# Editing a nanobody against barstar

The target is barstar from Sharpea, an inhibitor of the ribonuclease barnase: MMNTYYLDLTSCKEKQDLYKLFEALPAEVHPDNLDALYDMLTSITQETKLIINNYEGYQACYPEYFNVFIELCKDAQNNNNLLDIHFLQ

The starting binder is a nanobody: QVQLVESGGGLVQAEGSLRLSCLVSGDVDGLYFVGWYRQAPGKQREFVARITSRGNTNYADSVRGRFTISKDNSKKTLYLQMGSLQPEDTAVYYCRLLSDGIYWGQGTQVTVSS

Modelled complex:
Amino acid sequence: MMNTYYLDLTSCKEKQDLYKLFEALPAEVHPDNLDALYDMLTSITQETKLIINNYEGYQACYPEYFNVFIELCKDAQNNNNLLDIHFLQ
Amino acid sequence: QVQLVESGGGLVQAEGSLRLSCLVSGDVDGLYFVGWYRQAPGKQREFVARITSRGNTNYADSVRGRFTISKDNSKKTLYLQMGSLQPEDTAVYYCRLLSDGIYWGQGTQVTVSS
């Protein structure tokens, strides 16, 4: 059974708002940094698809941090085969 | 300005050992999400090992059990202890830091002869 979550960056105006996206996920840990987010993503035990959309505004404001976020997502997928993360406009 | 400098590479015989170091300099707040990658001639750069600020480690399947990543935050240094080296481990080894940006070192050559 696959769970799909739509994570909408439209409401993310500050750099750290990125972590608010993950409040929608059923997790015990509330990430507020890269290590916590990685731990949460790699601890997911159900097939999970994350669709990250409307990111152009955030990307324009925080291009380097958005690149870090993309790399973190790639790393998490490489270490959790139940996790599938897509970036859509 | 953040800089990463790898050292400790060289020529070693199969089954030998090497210890790589990566010195992080500049204004970085801790060693968040640091890791080692490698690139053999004609191949894409591949993940080797990573360590988080909390000490959690991950390894590529090809090196698990033979390589050990560690860090010393007081010295701002990342280490890769490589044991039971094989010719297939021959590559340029790079350290990478994820922080407020993505930072790469210039690389250190590791050559394992049969």
């Amino acid at each position: 059974m696959m769970n799909t979550y739509y994570l909408d960056l439209t409401s993310c105006k500050e750099k750290q708002d990125l972590y608010k996206l993950f409040e929608a996920l059923p997790a015990e840990v509330h990430p507020d940094n890269l290590d916590a987010l990685y731990d949460m993503l790699t601890s997911i035990t159900q097939e999970t698809k994350l669709i990250i959309n409307n990111y152009e505004g955030y990307q324009a404001c925080y291009p380097e941090y958005f690149n870090v976020f993309i790399e973190l997502c790639k790393d998490a997928q490489n270490n959790n085969n139940l996790l599938d993360i897509h970036f859509l406009q | 300005q953040v800089q990463l400098v790898e050292s400790g590479g060289g020529l070693v015989q199969a089954e030998g050992s090497l210890r790589l170091s990566c010195l992080v300099s500049g204004d970085v707040d801790g060693l968040y999400f640091v890791g080692w990658y490698r690139q053999a001639p004609g191949k894409q750069r591949e993940f080797v090992a990573r360590i988080t600020s909390r000490g959690n480690t991950n390894y590529a399947d090809s090196v698990r059990g033979r390589f050990t990543i560690s860090k010393d935050n007081s010295k701002k240094t990342l280490y890769l202890q490589m044991g039971s080296l094989q010719p297939e481990d021959t590559a340029v080894y790079y350290c990478r830091l994820l922080s407020d940006g993505i930072y790469w070192g210039q690389g250190t050559q590791v050559t394992v002869s049969s």

The site is mostly helical. The target offers acidic D35, D39, E71 and D75, aromatic Y38, greasy V68 and L72, and polar N33, T42, N67 and N79. Numbering runs sequentially along each chain, without an antibody scheme.

All structures and binding changes here are computed rather than measured. Each candidate edits the running best, initially the starting binder, and is compared with it.

## R96Y

Does R96Y retain, exceed or fall short of the starting design's binding?

Prediction: It falls far short.

In CDR3, the binder's R96 forms salt bridges with the target's E71 and D75. Tyrosine leaves no reliable pose, probably because it cannot supply the positive charge these acids favor. The edit is dropped.

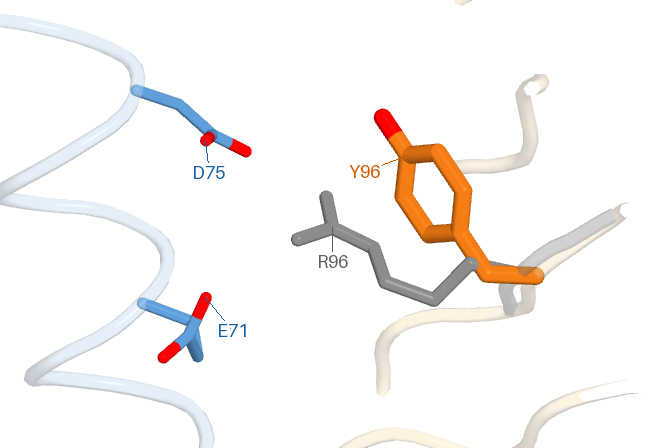
R96Y laid onto the earlier pose near E71 and D75, with the old side chain gray, the new one orange and target residues blue. Throughout, dashed lines are the polar contacts of just the one model drawn; some don't hold up in repeat predictions, and the text doesn't count them.

## S99P

Is S99P likely to hurt the interaction?

Prediction: Yes, badly.

The binder's S99, in CDR3, only grazes the target's L34, Y65 and V68, so its contacts don't explain why the variant has no dependable pose. Proline restricts the backbone and may distort the loop. Serine stays.

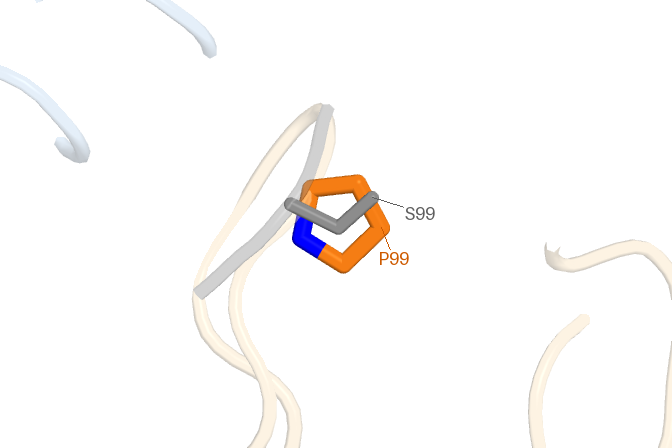
S99P laid onto the earlier pose, with no target residue close enough to draw.

## N58D

Is N58D likely to gain or lose affinity?

Prediction: It likely gains affinity.

The binder's N58, in CDR2, hydrogen-bonds to the target's Y38 and rests against N79. Aspartate only brushes those residues in this model, so the contacts don't account for the gain. N58D joins the running best.

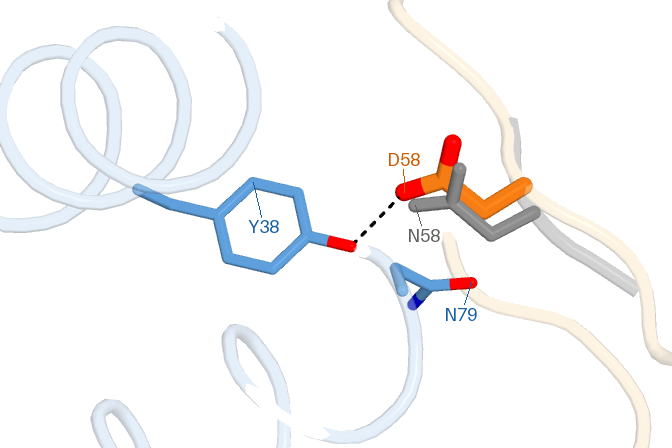
N58D beside the target's Y38 and N79.

## L98I

True or false: the L98I variant binds less tightly than the running best?

Prediction: True, much less tightly.

The binder's L98, in CDR3, packs against the target's V68 and E71. With isoleucine, no convincing pose emerges. Both side chains are greasy and equal in size, but isoleucine branches nearer the backbone, which may spoil the fit. Leucine stays.

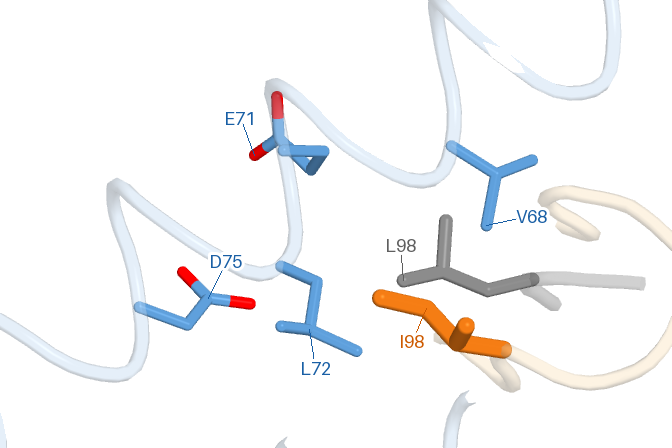
L98I near the target's V68, E71, L72 and D75.

## S53R/D58F

What does S53R/D58F do to affinity?

Prediction: Affinity decreases.

In CDR2, the binder's S53 hydrogen-bonds to the target's D35 through both backbone and side chain. Arginine keeps the backbone bond, packs against D35 and forms a salt bridge with it. Phenylalanine lies against the target's Y38 and N79, which D58 only skims.

These attractive-looking contacts don't explain the loss, and neither edit can be blamed alone. Both are dropped.

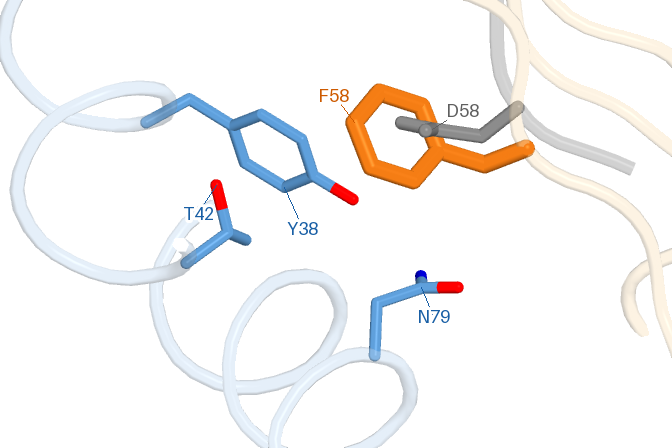
D58F near the target's Y38, T42 and N79.

## D58T/I102R

Does D58T/I102R help, hurt or make no difference?

Prediction: It hurts severely.

The binder's D58 makes only light contact with the target's Y38 and N79, while I102, in CDR3, packs against N67, V68 and E71. The variant has no reliable pose. Putting a charge against greasy V68 could be costly, but threonine may contribute too. Neither edit is kept.

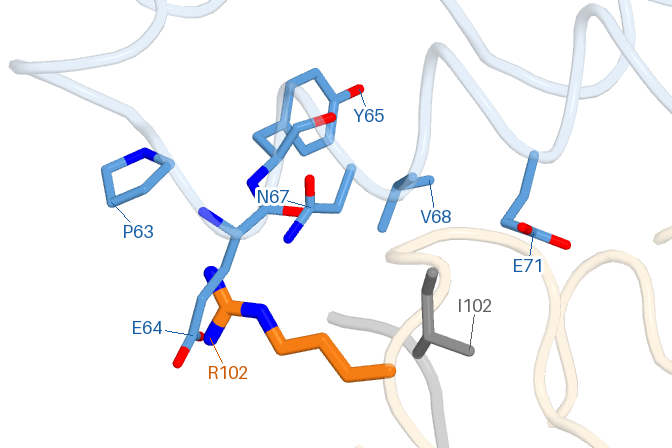
I102R laid onto the earlier pose near the target's E64, Y65, N67, V68 and E71.

## R50G

Does R50G match, beat or trail the running best in binding?

Prediction: It trails by a wide margin.

The binder's R50, in CDR2, packs against the target's Y38 and D75, hydrogen-bonding to the first and forming a salt bridge with the second. Glycine leaves no trustworthy pose, plausibly because bulk, charge and hydrogen bonding vanish together. Arginine stays.

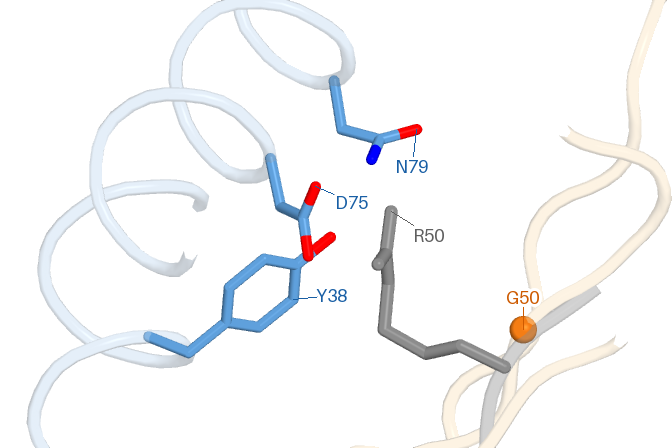
R50G near the target's Y38, D75 and N79.

## F33M

Would F33M harm the interaction?

Prediction: No, it probably stays about the same.

The binder's F33, in CDR1, sits against the target's Y38, and methionine does likewise. A hydrophobic side chain seems sufficient here, with or without a ring. The running best is unchanged.

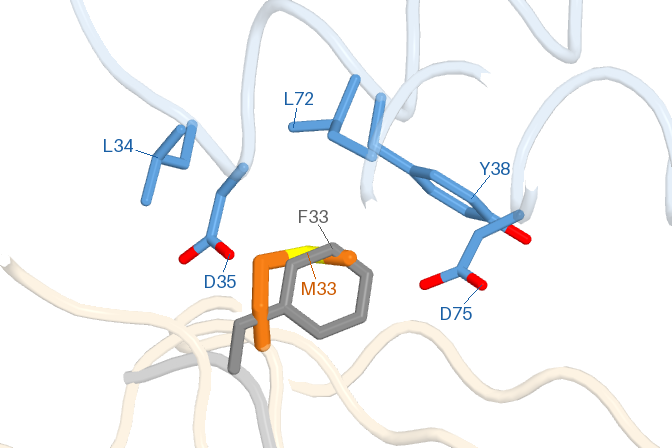
F33M near the target's L34, D35, Y38, L72 and D75.

## L31S/F33L

Should L31S/F33L gain or lose affinity?

Prediction: It should gain affinity.

In CDR1, the binder's L31 has no consistent target contact, whereas serine settles against the target's N33. Leucine at binder position 33 preserves the packing on the target's Y38. A polar residue may suit the spot beside N33, but neither edit is tested alone, so the credit belongs to the pair. Both carry forward.

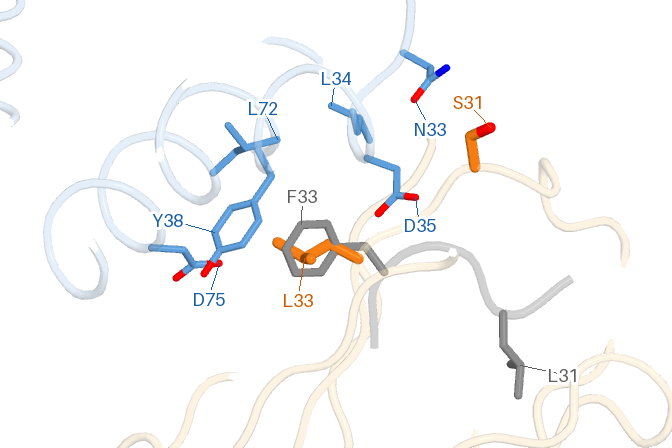
L31S/F33L near the target's N33, L34, D35, Y38, L72 and D75.

## T52L

True or false: the T52L variant binds less tightly than the running best?

Prediction: False; it binds more tightly.

At binder position 52, in CDR2, threonine and leucine both pack against the target's D35 and Y38. The larger, greasier leucine may cover the tyrosine ring better. The binder's L33 also gains contact with the target's L72. T52L joins the running best.

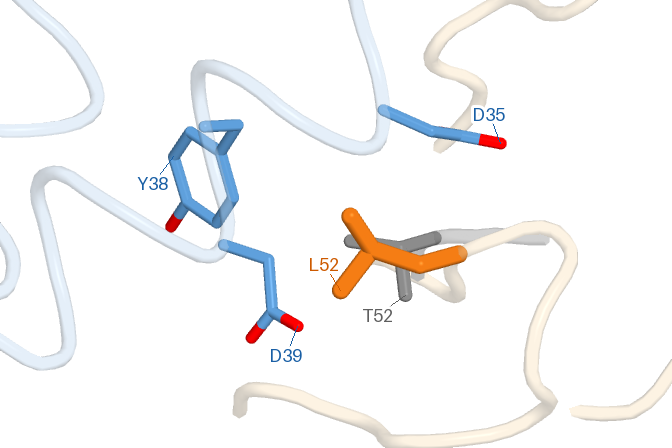
T52L beside the target's D35, Y38 and D39.

## Y32H/L98I

How does Y32H/L98I affect affinity?

Prediction: Affinity drops sharply.

The binder's Y32, in CDR1, makes glancing contact with the target's D35, and L98 rests against E71. The variant yields no credible pose. L98I alone had that effect earlier, so it is the likelier cause, and histidine's role remains unknown. Both edits are dropped.

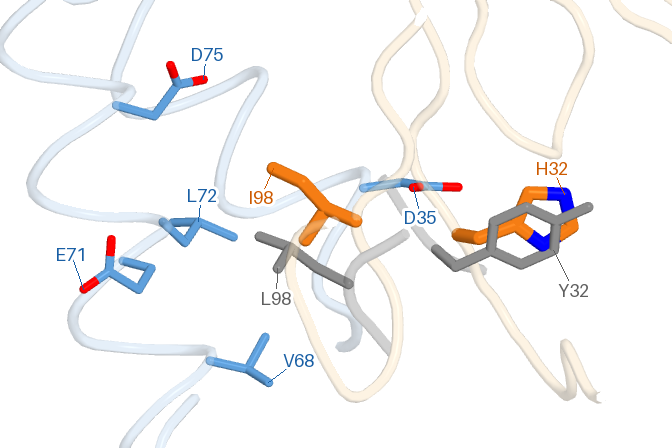
Y32H/L98I near the target's D35, V68, E71, L72 and D75.

## D58E

Is D58E helpful, harmful or neutral?

Prediction: Neutral.

In the running best, the binder's D58 now hydrogen-bonds to the target's Y38 and N79. Glutamate keeps those bonds and adds packing against the same residues, while the binder's L98 picks up the target's V68. Either acid seems able to accept the hydrogen bonds, and the extra packing brings no clear benefit. Aspartate stays.

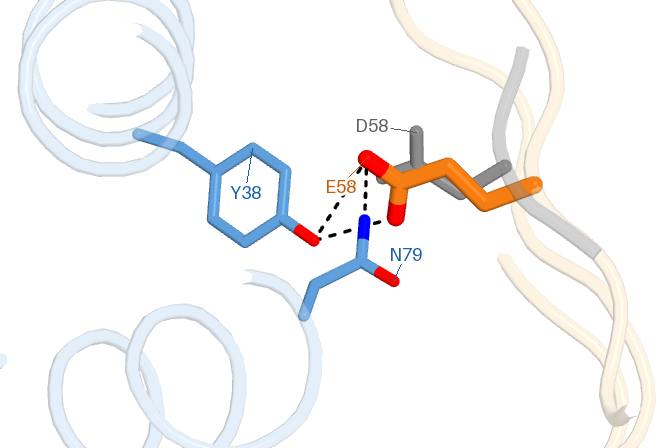
D58E beside the target's Y38 and N79.

## N56R

Does N56R retain, exceed or fall short of the running best's binding?

Prediction: It exceeds it.

The binder's N56, in CDR2, hydrogen-bonds to the target's D39. Arginine forms a salt bridge there and also hydrogen-bonds to T42, so charge and reach probably both help. The binder's R54 gains packing against the target's D39, as does L98 against V68. N56R carries forward.

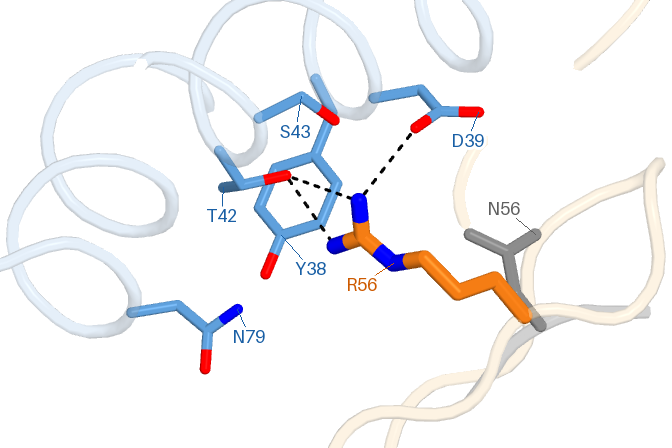
N56R near the target's Y38, D39, T42, S43 and N79.

## S31Q

Is S31Q likely to weaken the interaction?

Prediction: No, it probably changes little.

Glutamine at binder position 31 leans on the target's N33 just as serine does. This spot appears to accept a short or a long polar side chain. The running best keeps serine.

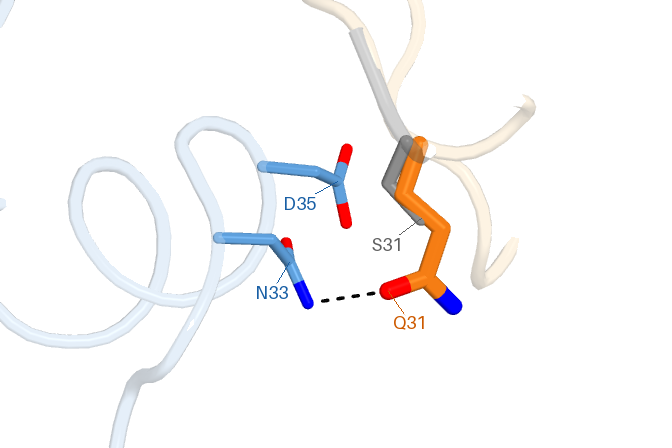
S31Q near the target's N33 and D35.

## R56G

Is affinity likely to rise or fall with R56G?

Prediction: It likely falls.

Glycine gives up the binder's salt bridge to the target's D39 and hydrogen bond to T42, and makes no lasting contact itself. The binder's R54 also loses its packing on D39. A new hydrogen bond from the binder's S31 to the target's N33 apparently cannot compensate. Arginine stays.

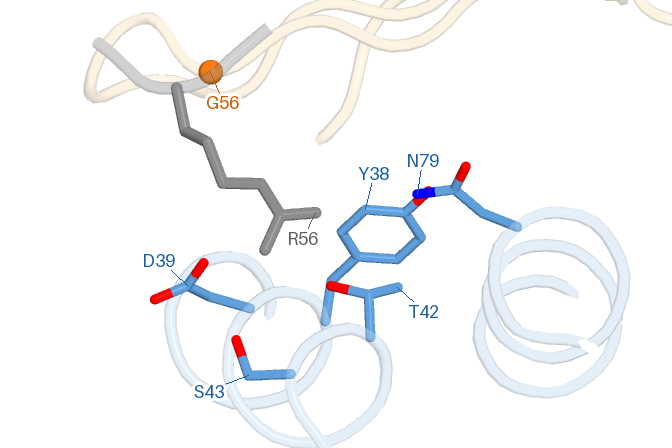
R56G near the target's Y38, D39, T42, S43 and N79.

## R96K

True or false: the R96K variant binds less tightly than the running best?

Prediction: False; binding is roughly equal.

Lysine preserves the salt bridges to the target's E71 and D75 and adds packing on E71. The binder's R56 also gains a hydrogen bond to the backbone of the target's D39. Set beside R96Y, this suggests that positive charge is what position 96 needs. The running best keeps arginine.

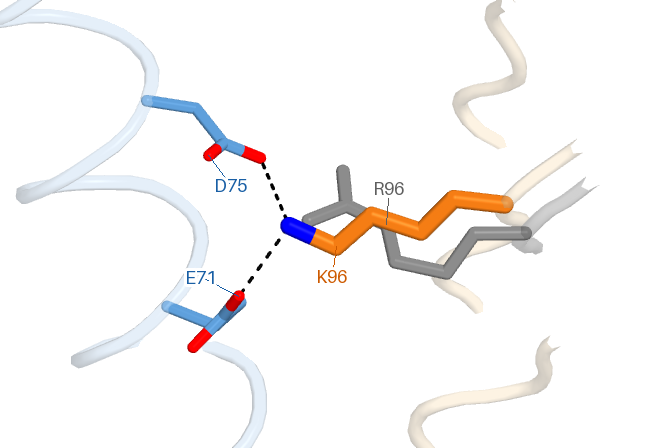
R96K beside the target's E71 and D75.

## R50Y

What is the effect of R50Y on affinity?

Prediction: Affinity decreases.

Tyrosine still packs against the target's Y38 and D75, but a hydrogen bond replaces the salt bridge to D75, and the bond to Y38 disappears. The binder's D58 loses its hydrogen bond to the target's N79. Elsewhere, the binder's F47 meets N79 and R56 bonds to the backbone of D39.

Considering R50G too, bulk seems to hold the pose while arginine's charge and hydrogen bonding add to it. The edit is dropped.

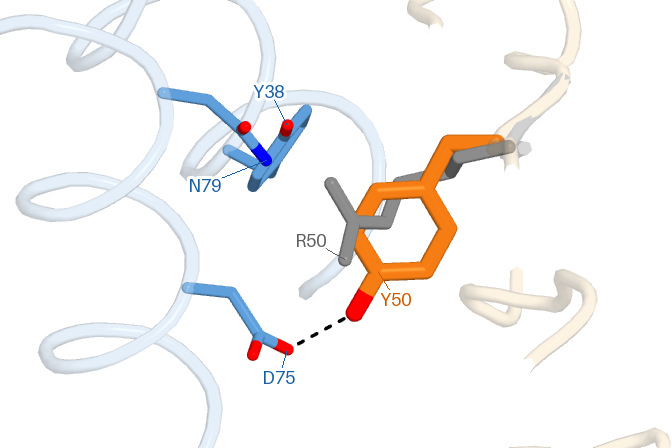
R50Y near the target's Y38, D75 and N79.

## The final design

The best design overall is the N56R candidate, which carries L31S/F33L/T52L/N56R/N58D. It has a confidently modelled interface and is predicted to bind far better than the start.

Its sequence is: QVQLVESGGGLVQAEGSLRLSCLVSGDVDGSYLVGWYRQAPGKQREFVARILSRGRTDYADSVRGRFTISKDNSKKTLYLQMGSLQPEDTAVYYCRLLSDGIYWGQGTQVTVSS

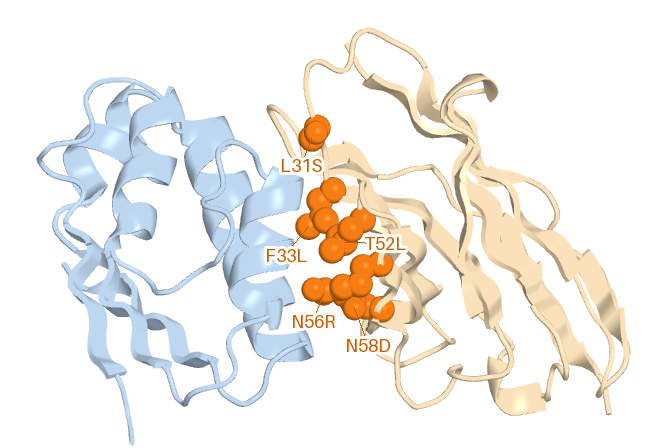
The final complex, with the target pale blue, the binder pale orange and the side chains that differ from the start as orange spheres.

## What this target wants

The predictions favor positive charge facing the target's acids: arginine at binder position 50 for D75, arginine or lysine at 96 for E71 and D75, and arginine at 56 for D39 and T42. The binder's R54 also pairs with D39, while S53 hydrogen-bonds to D35 and framework Y37 to D75, though none of these is tested alone.

Around the target's Y38, they favor hydrophobic side chains at binder positions 33 and 52, with leucine at both in the best design. An acid at 58 accepts hydrogen bonds from the target's Y38 and N79, and serine or glutamine at 31 suits its N33. In CDR3, the binder's L98 and I102 cover the patch around the target's V68 and E71.

The predictions argue against removing the charge at binder positions 50, 56 or 96, against isoleucine at 98 or proline at 99, and against the pairs S53R/D58F and D58T/I102R. Added contacts alone do not guarantee better predicted binding.